Researcher: The target is an ACT domain-containing protein from Candidatus Micrarchaeota, possibly just one domain of it. The site spans a helix, the neighbouring strand and loops, and the C-terminal end. The binder is a nanobody, numbered sequentially along its chain.

The target sequence is: MKTIVISADDKVGLLADISYLLAKAKINIETICVDVFSGRAVISLEVTDPVKGKQVVEAGGYKVEDLNAVVIKINEKDLSKVTKQLTDEGLKVQNVQVLAKDNHEMVYSMVVDKPKRANTLLQPHLITNKSYY

The starting nanobody is: QVQLQESGGGLVQPGGSLRLSCAASGLTGRIFLWSWYRQAPGKERELVATTIGSGGITQYADSVKGRFTISRDNAKNTVSLQMNSLKPEDTAVYYCNLLSSSGGDYDEYWGQGTQVTVSS

Predicted structure:
């Protein structure tokens, strides 16, 4: 797993700050996806060292999701359906947090025991808005 | 060695427009992000706008949203800032800033600044 996810208020300087924190730590950023909901930003970064990346970004004052979290965008009414889909496949869902919302569209972070499997099962719901470098 | 050259500053009436440009020469890495900062006399330098990634993700300071537009031209290694509906409060020296990447190393570069004066 090479992805870290940050949630924060959507302010100018957010992306620049995170980029400079990782750059100073010599952590290469391979892709960036950003989703903005009602003034909240959810940022997904593919990085060469996600453990160190999480530590560095947290030391900079940002909230970084658990490295075992899967992040999805769904209507709030569908949360129980999605969690049942995971548990029916034998996955354990340990923590569910709301990272952002806009009316009934929600961005959830879900800590799971098998994150690669969960990403596959929930592929249609994964957040995506990629920029490459 | 990488150099950033800014242009397009000047004196303008309130409500007017200016377009700033910044070109990178000598760049051997990839452009990761561009930013425009500004600094008025006696004030702290502030971030005005940034553009990041190949998809052109942008962010703006609240004070300039809807009036300023950042854009980049990848073929020319340039970034521009279109400034419309200018106000006296926009008077400042504007600096471009570049974060580039090469082989896992990142380097930051600053332009020399260009003066923008909005005078009533």
């Amino acid at each position: 797993m090479k992805t870290i996810v940050i949630s924060a208020d959507d302010k100018v300087g957010l992306l620049a700050d995170i980029s400079y924190l990782l750059a100073k730590a010599k952590i290469n950023i391979e892709t960036i996806c950003v989703d903005v909901f009602s003034g909240r930003a959810v940022i997904s970064l593919e990085v060469t060292d996600p453990v160190k990346g999480k530590q560095v970004v947290e030391a900079g004052g940002y909230k970084v999701e658990d490295l075992n979290a899967v992040v999805i965008k769904i209507n709030e009414k569908d949360l129980s359906k999605v969690t049942k889909q995971l548990t029916d496949e034998g996955l354990k869902v340990q923590n569910v947090q709301v990272l952002a919302k806009d009316n009934h569209e929600m961005v959830y972070s879900m800590v799971v025991d098998k994150p690669k499997r969960a990403n596959t099962l929930l592929q249609p719901h994964l957040i995506t808005n990629k920029s490459y470098y | 060695q990488v150099q950033l050259q800014e242009s397009g500053g000047g004196l303008v009436q309130p409500g007017g427009s200016l377009r700033l440009s910044c070109a990178a020469s000598g760049l051997t890495g990839r452009i990761f992000l561009w930013s425009w900062y500004r600094q008025a006399p006696g004030k702290e330098r502030e971030l005005v706008a940034t553009t990041i990634g190949s998809g052109g993700i942008t962010q703006y300071a609240d004070s300039v949203k809807g009036r300023f537009t950042i854009s980049r031209d990848n073929a020319k290694n340039t970034v521009s800032l279109q400034m419309n509906s200018l106000k006296p409060e926009d008077t400042a020296v504007y600096y471009c800033n570049l974060l580039s990447s090469s082989g896992g190393d990142y380097d930051e570069y600053w332009g020399q600044g260009t003066q923008v004066t909005v005078s009533s």

Modeller: All structures and outcomes here are computed, so real binding may differ. Initially, the binder's Gln59 hydrogen bonds to the target's Asp10 and the backbone of Lys11 and Leu15. Binder Leu33 rests on target Ala16, while binder Asn97, Leu99 and Glu108 gather around target Tyr20. Each mutant is compared with the parent, the best design so far.

Researcher: Is isoleucine 31 to phenylalanine with leucine 33 to isoleucine an improvement or a regression?

Modeller: A predicted regression. In the parent, Ile31 grazes target Tyr133 and Leu33 sits against target Ala16. The mutant has no reliable placement. Branching nearer the backbone may fit poorly at 33, but either substitution could be responsible.

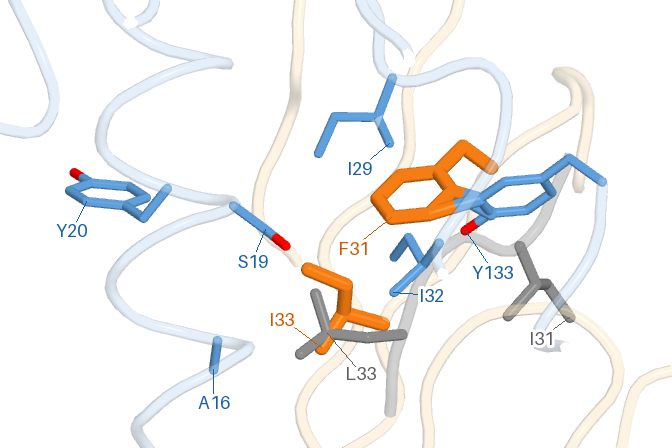
Leucine 33 to isoleucine and isoleucine 31 to phenylalanine near target Ala16 and Tyr133, with old side chains gray, new ones orange and target residues blue. The close-ups each come from a single predicted structure, whose polar contacts are dashed; a bond that most other predictions lack is treated as absent in the text.

Researcher: Does combining phenylalanine 32 to tyrosine, serine 54 to threonine, isoleucine 57 to valine and glutamate 108 to isoleucine outperform the parent?

Modeller: No, predicted binding is on par, so the parent stays. Binder Tyr32 keeps target Ile29 but loses Ser19 and Tyr133, and Ile108 touches target Tyr20 without glutamate's hydrogen bond. Meanwhile, binder Thr54 bonds to the target's Tyr132 backbone and meets Tyr133, and Val57 adds contact with target Tyr132. Gains and losses may cancel.

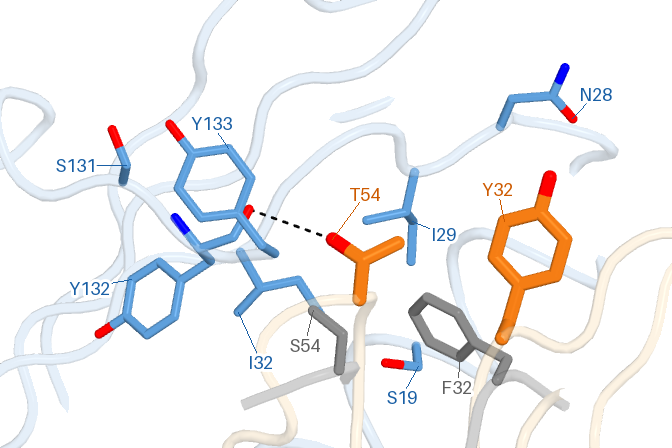
Phenylalanine 32 to tyrosine and serine 54 to threonine near target Ile29, Tyr132 and Tyr133.

Researcher: Does binding improve with glycine 55 to aspartate, leucine 99 to arginine, aspartate 105 to serine and glutamate 108 to aspartate?

Modeller: No, it is predicted to decline, with no dependable pose. Serine cannot keep the parent's salt bridge from Asp105 to target Lys26, and arginine puts a charge where Leu99 lay against target Tyr20. No single cause is isolated.

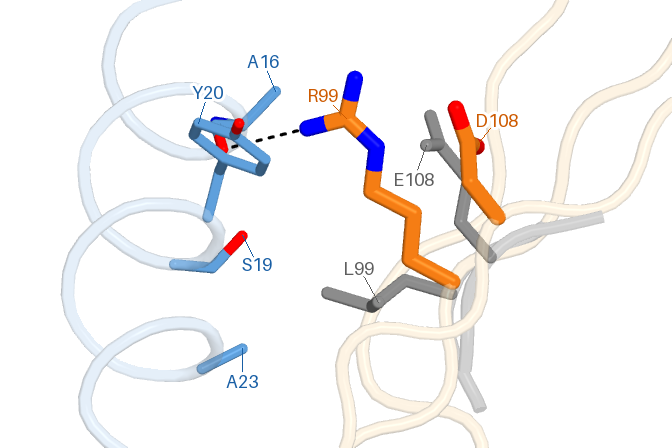
Leucine 99 to arginine and glutamate 108 to aspartate near target Tyr20.

Researcher: Would leucine 33 to glycine, glycine 56 to serine, leucine 99 to serine and tyrosine 106 to lysine mature affinity?

Modeller: No, they erode predicted affinity, and docking becomes uncertain. The parent's Leu33, Leu99 and Tyr106 cover target Ala16, Tyr20 and Ala23, respectively. Stripping so much hydrophobic surface from the helix is a plausible cause.

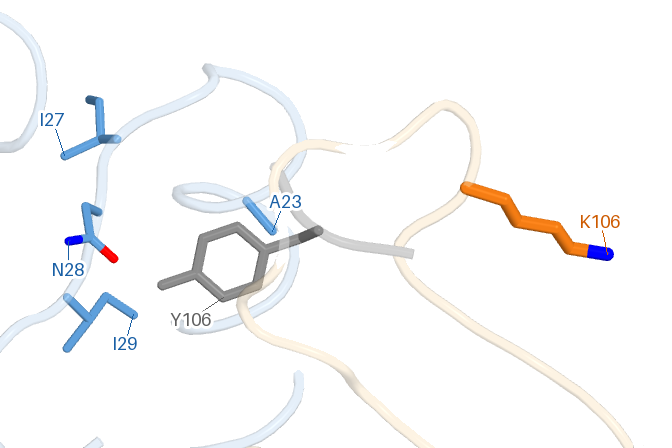
Tyrosine 106 to lysine, overlaid on the parent's pose, near target Ala23 and Ile29.

Researcher: Is leucine 33 to phenylalanine with glutamate 108 to glutamine likely to gain or lose affinity?

Modeller: It is expected to lose affinity, and finds no convincing position. A ring may crowd target Ala16, where leucine fitted, though the binder residue hydrogen bonding to target Tyr20 also loses its charge.

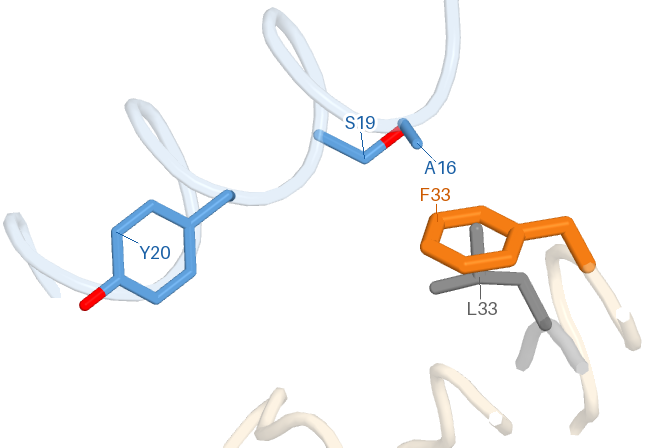
Leucine 33 to phenylalanine near target Ala16, Ser19 and Tyr20.

Researcher: Is glycine 56 to arginine an improvement or a regression?

Modeller: The model predicts a regression, with no settled pose. Binder Gly56 has no lasting target contact, so contacts don't explain this. CDR2 may need glycine's flexibility or small size here.

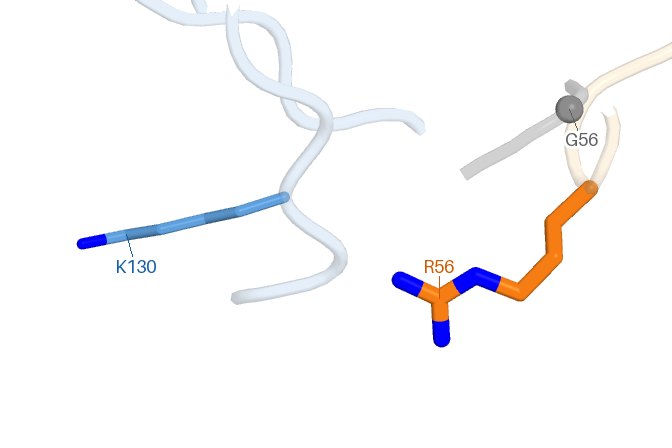
Glycine 56 to arginine, overlaid on the parent's pose, near target Lys130.

Researcher: Does serine 54 to alanine outperform the parent?

Modeller: Yes, in the prediction it does, and it becomes the parent. Binder Ser54 only brushed target Tyr132, whereas Ala54 forms a backbone-to-backbone hydrogen bond with it. Binder Ile52 and Ile57 also gain contact with target Ser131. Dropping the hydroxyl seems to let CDR2 settle against the target's tail.

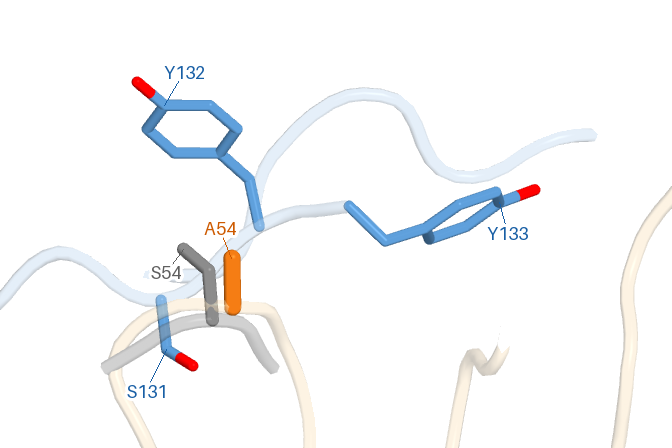
Serine 54 to alanine near target Ser131, Tyr132 and Tyr133.

Researcher: Does leucine 99 to phenylalanine improve binding?

Modeller: No, predicted binding declines sharply. Binder Leu99 lay against target Tyr20, and the mutant cannot be placed reliably. Aromatic rings often pair well, but this parent's arrangement may not accommodate the larger side chain.

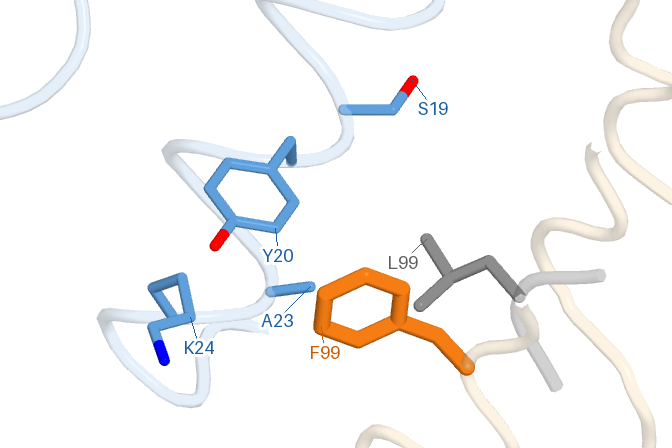
Leucine 99 to phenylalanine near target Ser19, Tyr20 and Ala23.

Researcher: Would isoleucine 31 to alanine, asparagine 97 to leucine, leucine 99 to methionine and serine 101 to leucine be affinity-maturing?

Modeller: No, computed affinity erodes. Binder Met99 still meets target Tyr20, but positions 97 and 108 lose their hydrogen bonds to it. Binder Leu101 cannot keep serine's bond to target Tyr133, and Ala31 loses touch. These polar losses probably outweigh a new bond from binder Arg30 to that residue's backbone.

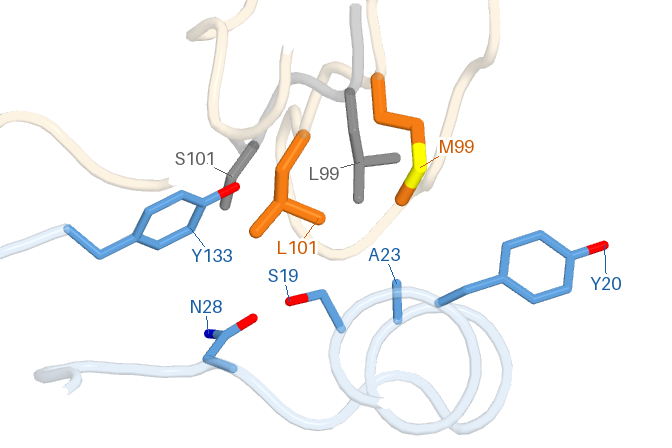
Serine 101 to leucine and leucine 99 to methionine near target Tyr20, Asn28 and Tyr133.

Researcher: Is leucine 33 to phenylalanine alone likely to gain or lose affinity?

Modeller: A large loss is expected, with no trustworthy pose. This isolates position 33, suggesting that the space against target Ala16 takes a leucine but not a bulky ring.

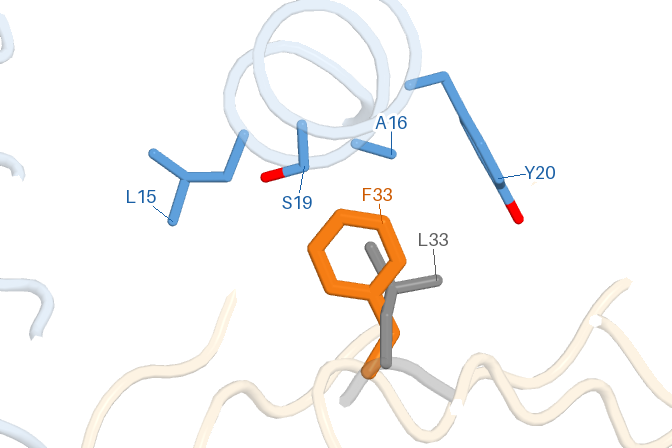
Leucine 33 to phenylalanine near target Leu15, Ala16 and Ser19.

Researcher: Is leucine 33 to alanine, with glycine 53 to aspartate, glycine 55 to tyrosine and asparagine 97 to threonine, an improvement or a regression?

Modeller: A large predicted regression, again without a clear placement. The parent's Gly53 and Gly55 lie by target Ser131, where side chains could crowd the loop. The mutant also shortens the binder residues that reached target Ala16 and Tyr20, so the cause is unresolved.

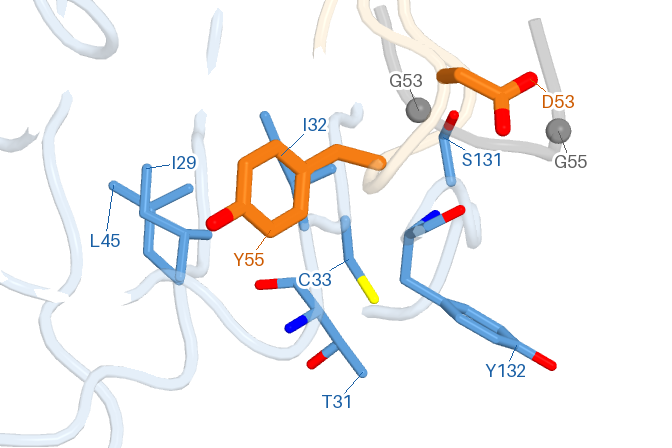
Glycine 55 to tyrosine and glycine 53 to aspartate, overlaid on the parent's pose, near target Ser131 and Tyr132.

Researcher: Does isoleucine 57 to leucine outperform the parent?

Modeller: No, it is predicted to underperform badly. Binder Ile57 nestles against target Ile32, Val34 and Ser131, while the leucine mutant has no credible pose. The two are equal in size and valine was tolerated in an earlier combination, so leucine's branching farther out may be the problem.

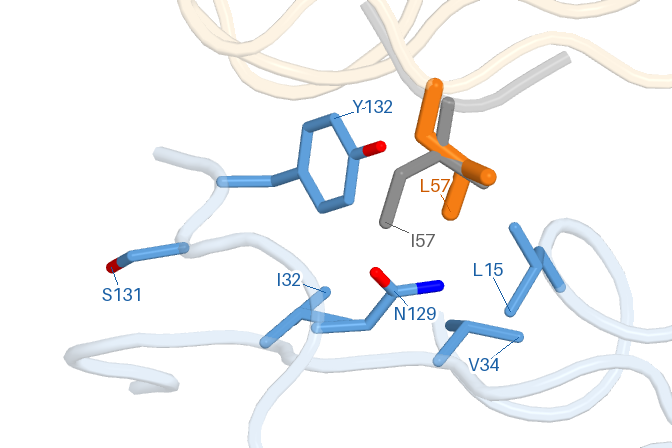
Isoleucine 57 to leucine near target Ile32, Val34 and Ser131.

Researcher: Does glutamate 108 to aspartate improve binding?

Modeller: No, modelled binding is on a par, and the parent is retained. The shorter Asp108 still touches target Tyr20 but loses the hydrogen bond, and some binder contacts with target Ser131 and Tyr133 go too. That bond appears dispensable.

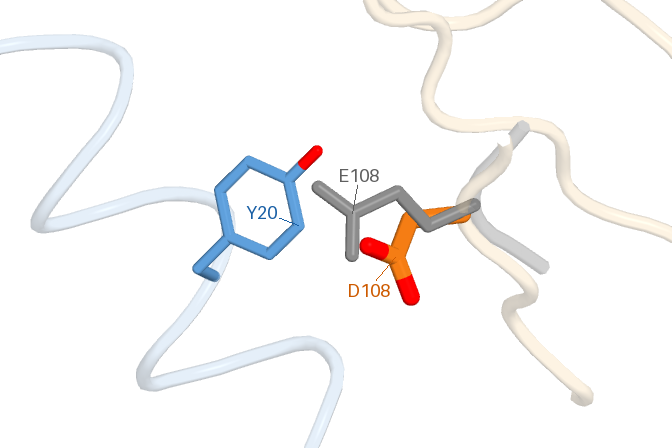
Glutamate 108 to aspartate near target Tyr20.

Researcher: Would arginine 30 to tyrosine with leucine 33 to isoleucine mature affinity?

Modeller: No, predicted affinity erodes severely, and the pose is unresolved. The parent's Arg30 leans on target Tyr133, and Leu33 on target Ala16. Both mutants carrying Ile33 fare poorly, which casts suspicion on it, though neither isolates it.

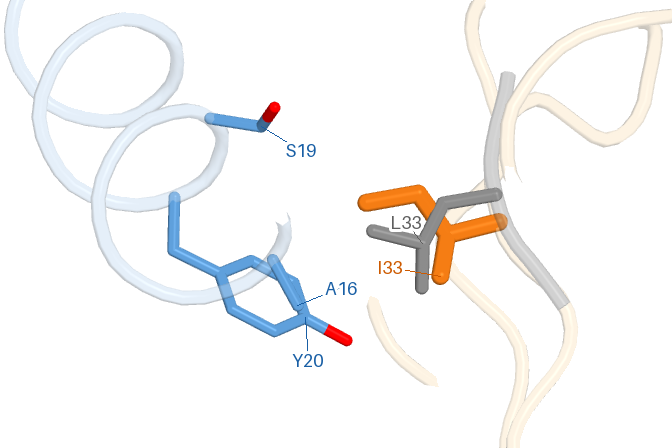
Leucine 33 to isoleucine near target Ala16, Ser19 and Tyr20.

Researcher: Is aspartate 105 to tyrosine likely to gain or lose affinity?

Modeller: Likely to lose, by the prediction. Binder Tyr105 lies against target Lys26 but cannot form aspartate's salt bridge, and binder Ser101 no longer rests on target Tyr133. The lysine seems better served by a negative charge.

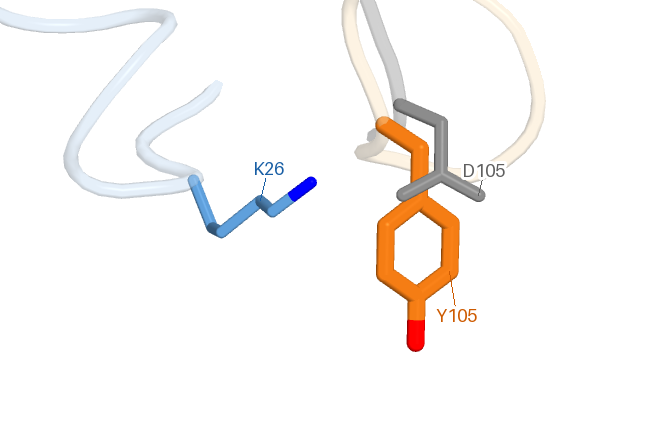
Aspartate 105 to tyrosine near target Lys26.

Researcher: Is phenylalanine 32 to leucine with isoleucine 57 to glycine an improvement or a regression?

Modeller: A predicted improvement, making this the parent. Binder Leu32 keeps target Ile29 and trades Ser19 and Tyr133 for Ile32, while Gly57 only skims target Val34. The pose shifts, and CDR2 gives up its backbone bonds to target Ser131 and Tyr132. Instead, binder Arg30 bonds to the target's Ile29 backbone, Thr50 meets target Leu15, and Ile52 reaches target Cys33. Smaller side chains may let the binder settle on the strand, though neither substitution is isolated.

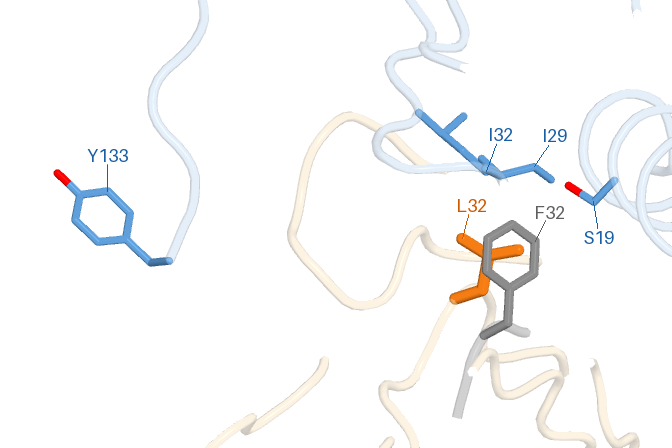
Phenylalanine 32 to leucine near target Ser19, Ile29, Ile32 and Tyr133.

Researcher: Does combining isoleucine 52 to threonine, leucine 99 to phenylalanine, serine 101 to arginine and glycine 104 to asparagine outperform the parent?

Modeller: Yes, it is predicted to, and it is kept. Binder positions 101 and 104 previously just grazed target Asn28. Now Arg101 lies against it, bonds to the target's Ile29 backbone and forms a salt bridge with target Glu30, while Asn104 hydrogen bonds to target Asn28. Binder Thr52 keeps target Ile32 but releases Leu15 and Cys33. Binder Phe99 covers target Ser19 as well as Tyr20. It was harmful alone earlier, so the shifted pose or its companions may make room. The credit belongs to the set.

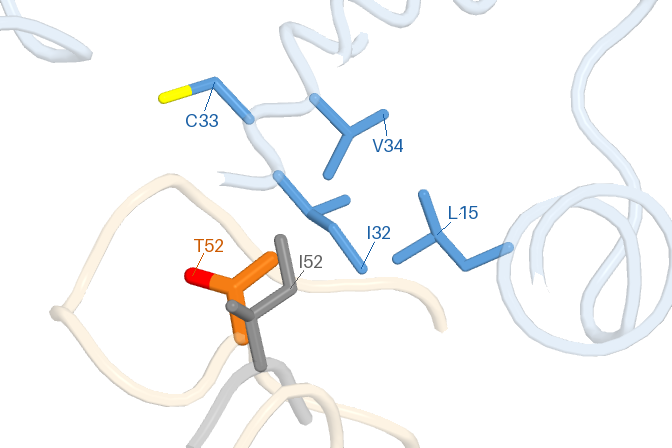
Isoleucine 52 to threonine near target Leu15, Ile32, Cys33 and Val34.

Researcher: Which design is best overall?

Modeller: That last mutant, carrying Leu32, Thr52, Ala54, Gly57, Phe99, Arg101 and Asn104. It is predicted to bind far better than the start, with moderate confidence in its interface.

Its sequence is: QVQLQESGGGLVQPGGSLRLSCAASGLTGRILLWSWYRQAPGKERELVATTTGAGGGTQYADSVKGRFTISRDNAKNTVSLQMNSLKPEDTAVYYCNLFSRSGNDYDEYWGQGTQVTVSS

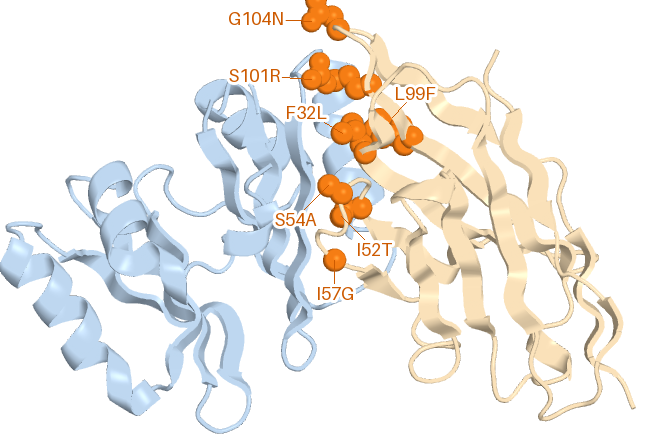
The whole final complex, with the target pale blue, the binder pale orange and side chains that differ from the start as orange spheres.

Researcher: What does this target want from a binder?

Modeller: The predictions favor hydrophobic cover on the helix and adjoining strand. Binder Leu33 meets target Leu15, Ala16 and Ile32, and every mutant replacing it fares worse. Binder Phe99 covers target Ser19 and Tyr20, and Tyr106 covers target Ala23 and Ile29.

Around that core, they favor matched polar partners. Binder Arg30 and Arg101 pair with target Glu30, Asn104 with target Asn28, and Gln59 and Lys65 with target Asp10, although none is tested alone. Compact CDR2 residues suit the final pose, where binder Gly56 bonds to the target's Val34 backbone.

The predictions argue against phenylalanine at binder position 33 and, in the earlier poses, arginine at 56, leucine at 57 and tyrosine replacing the aspartate at 105. Phenylalanine at 99 is favored only alongside the other substitutions.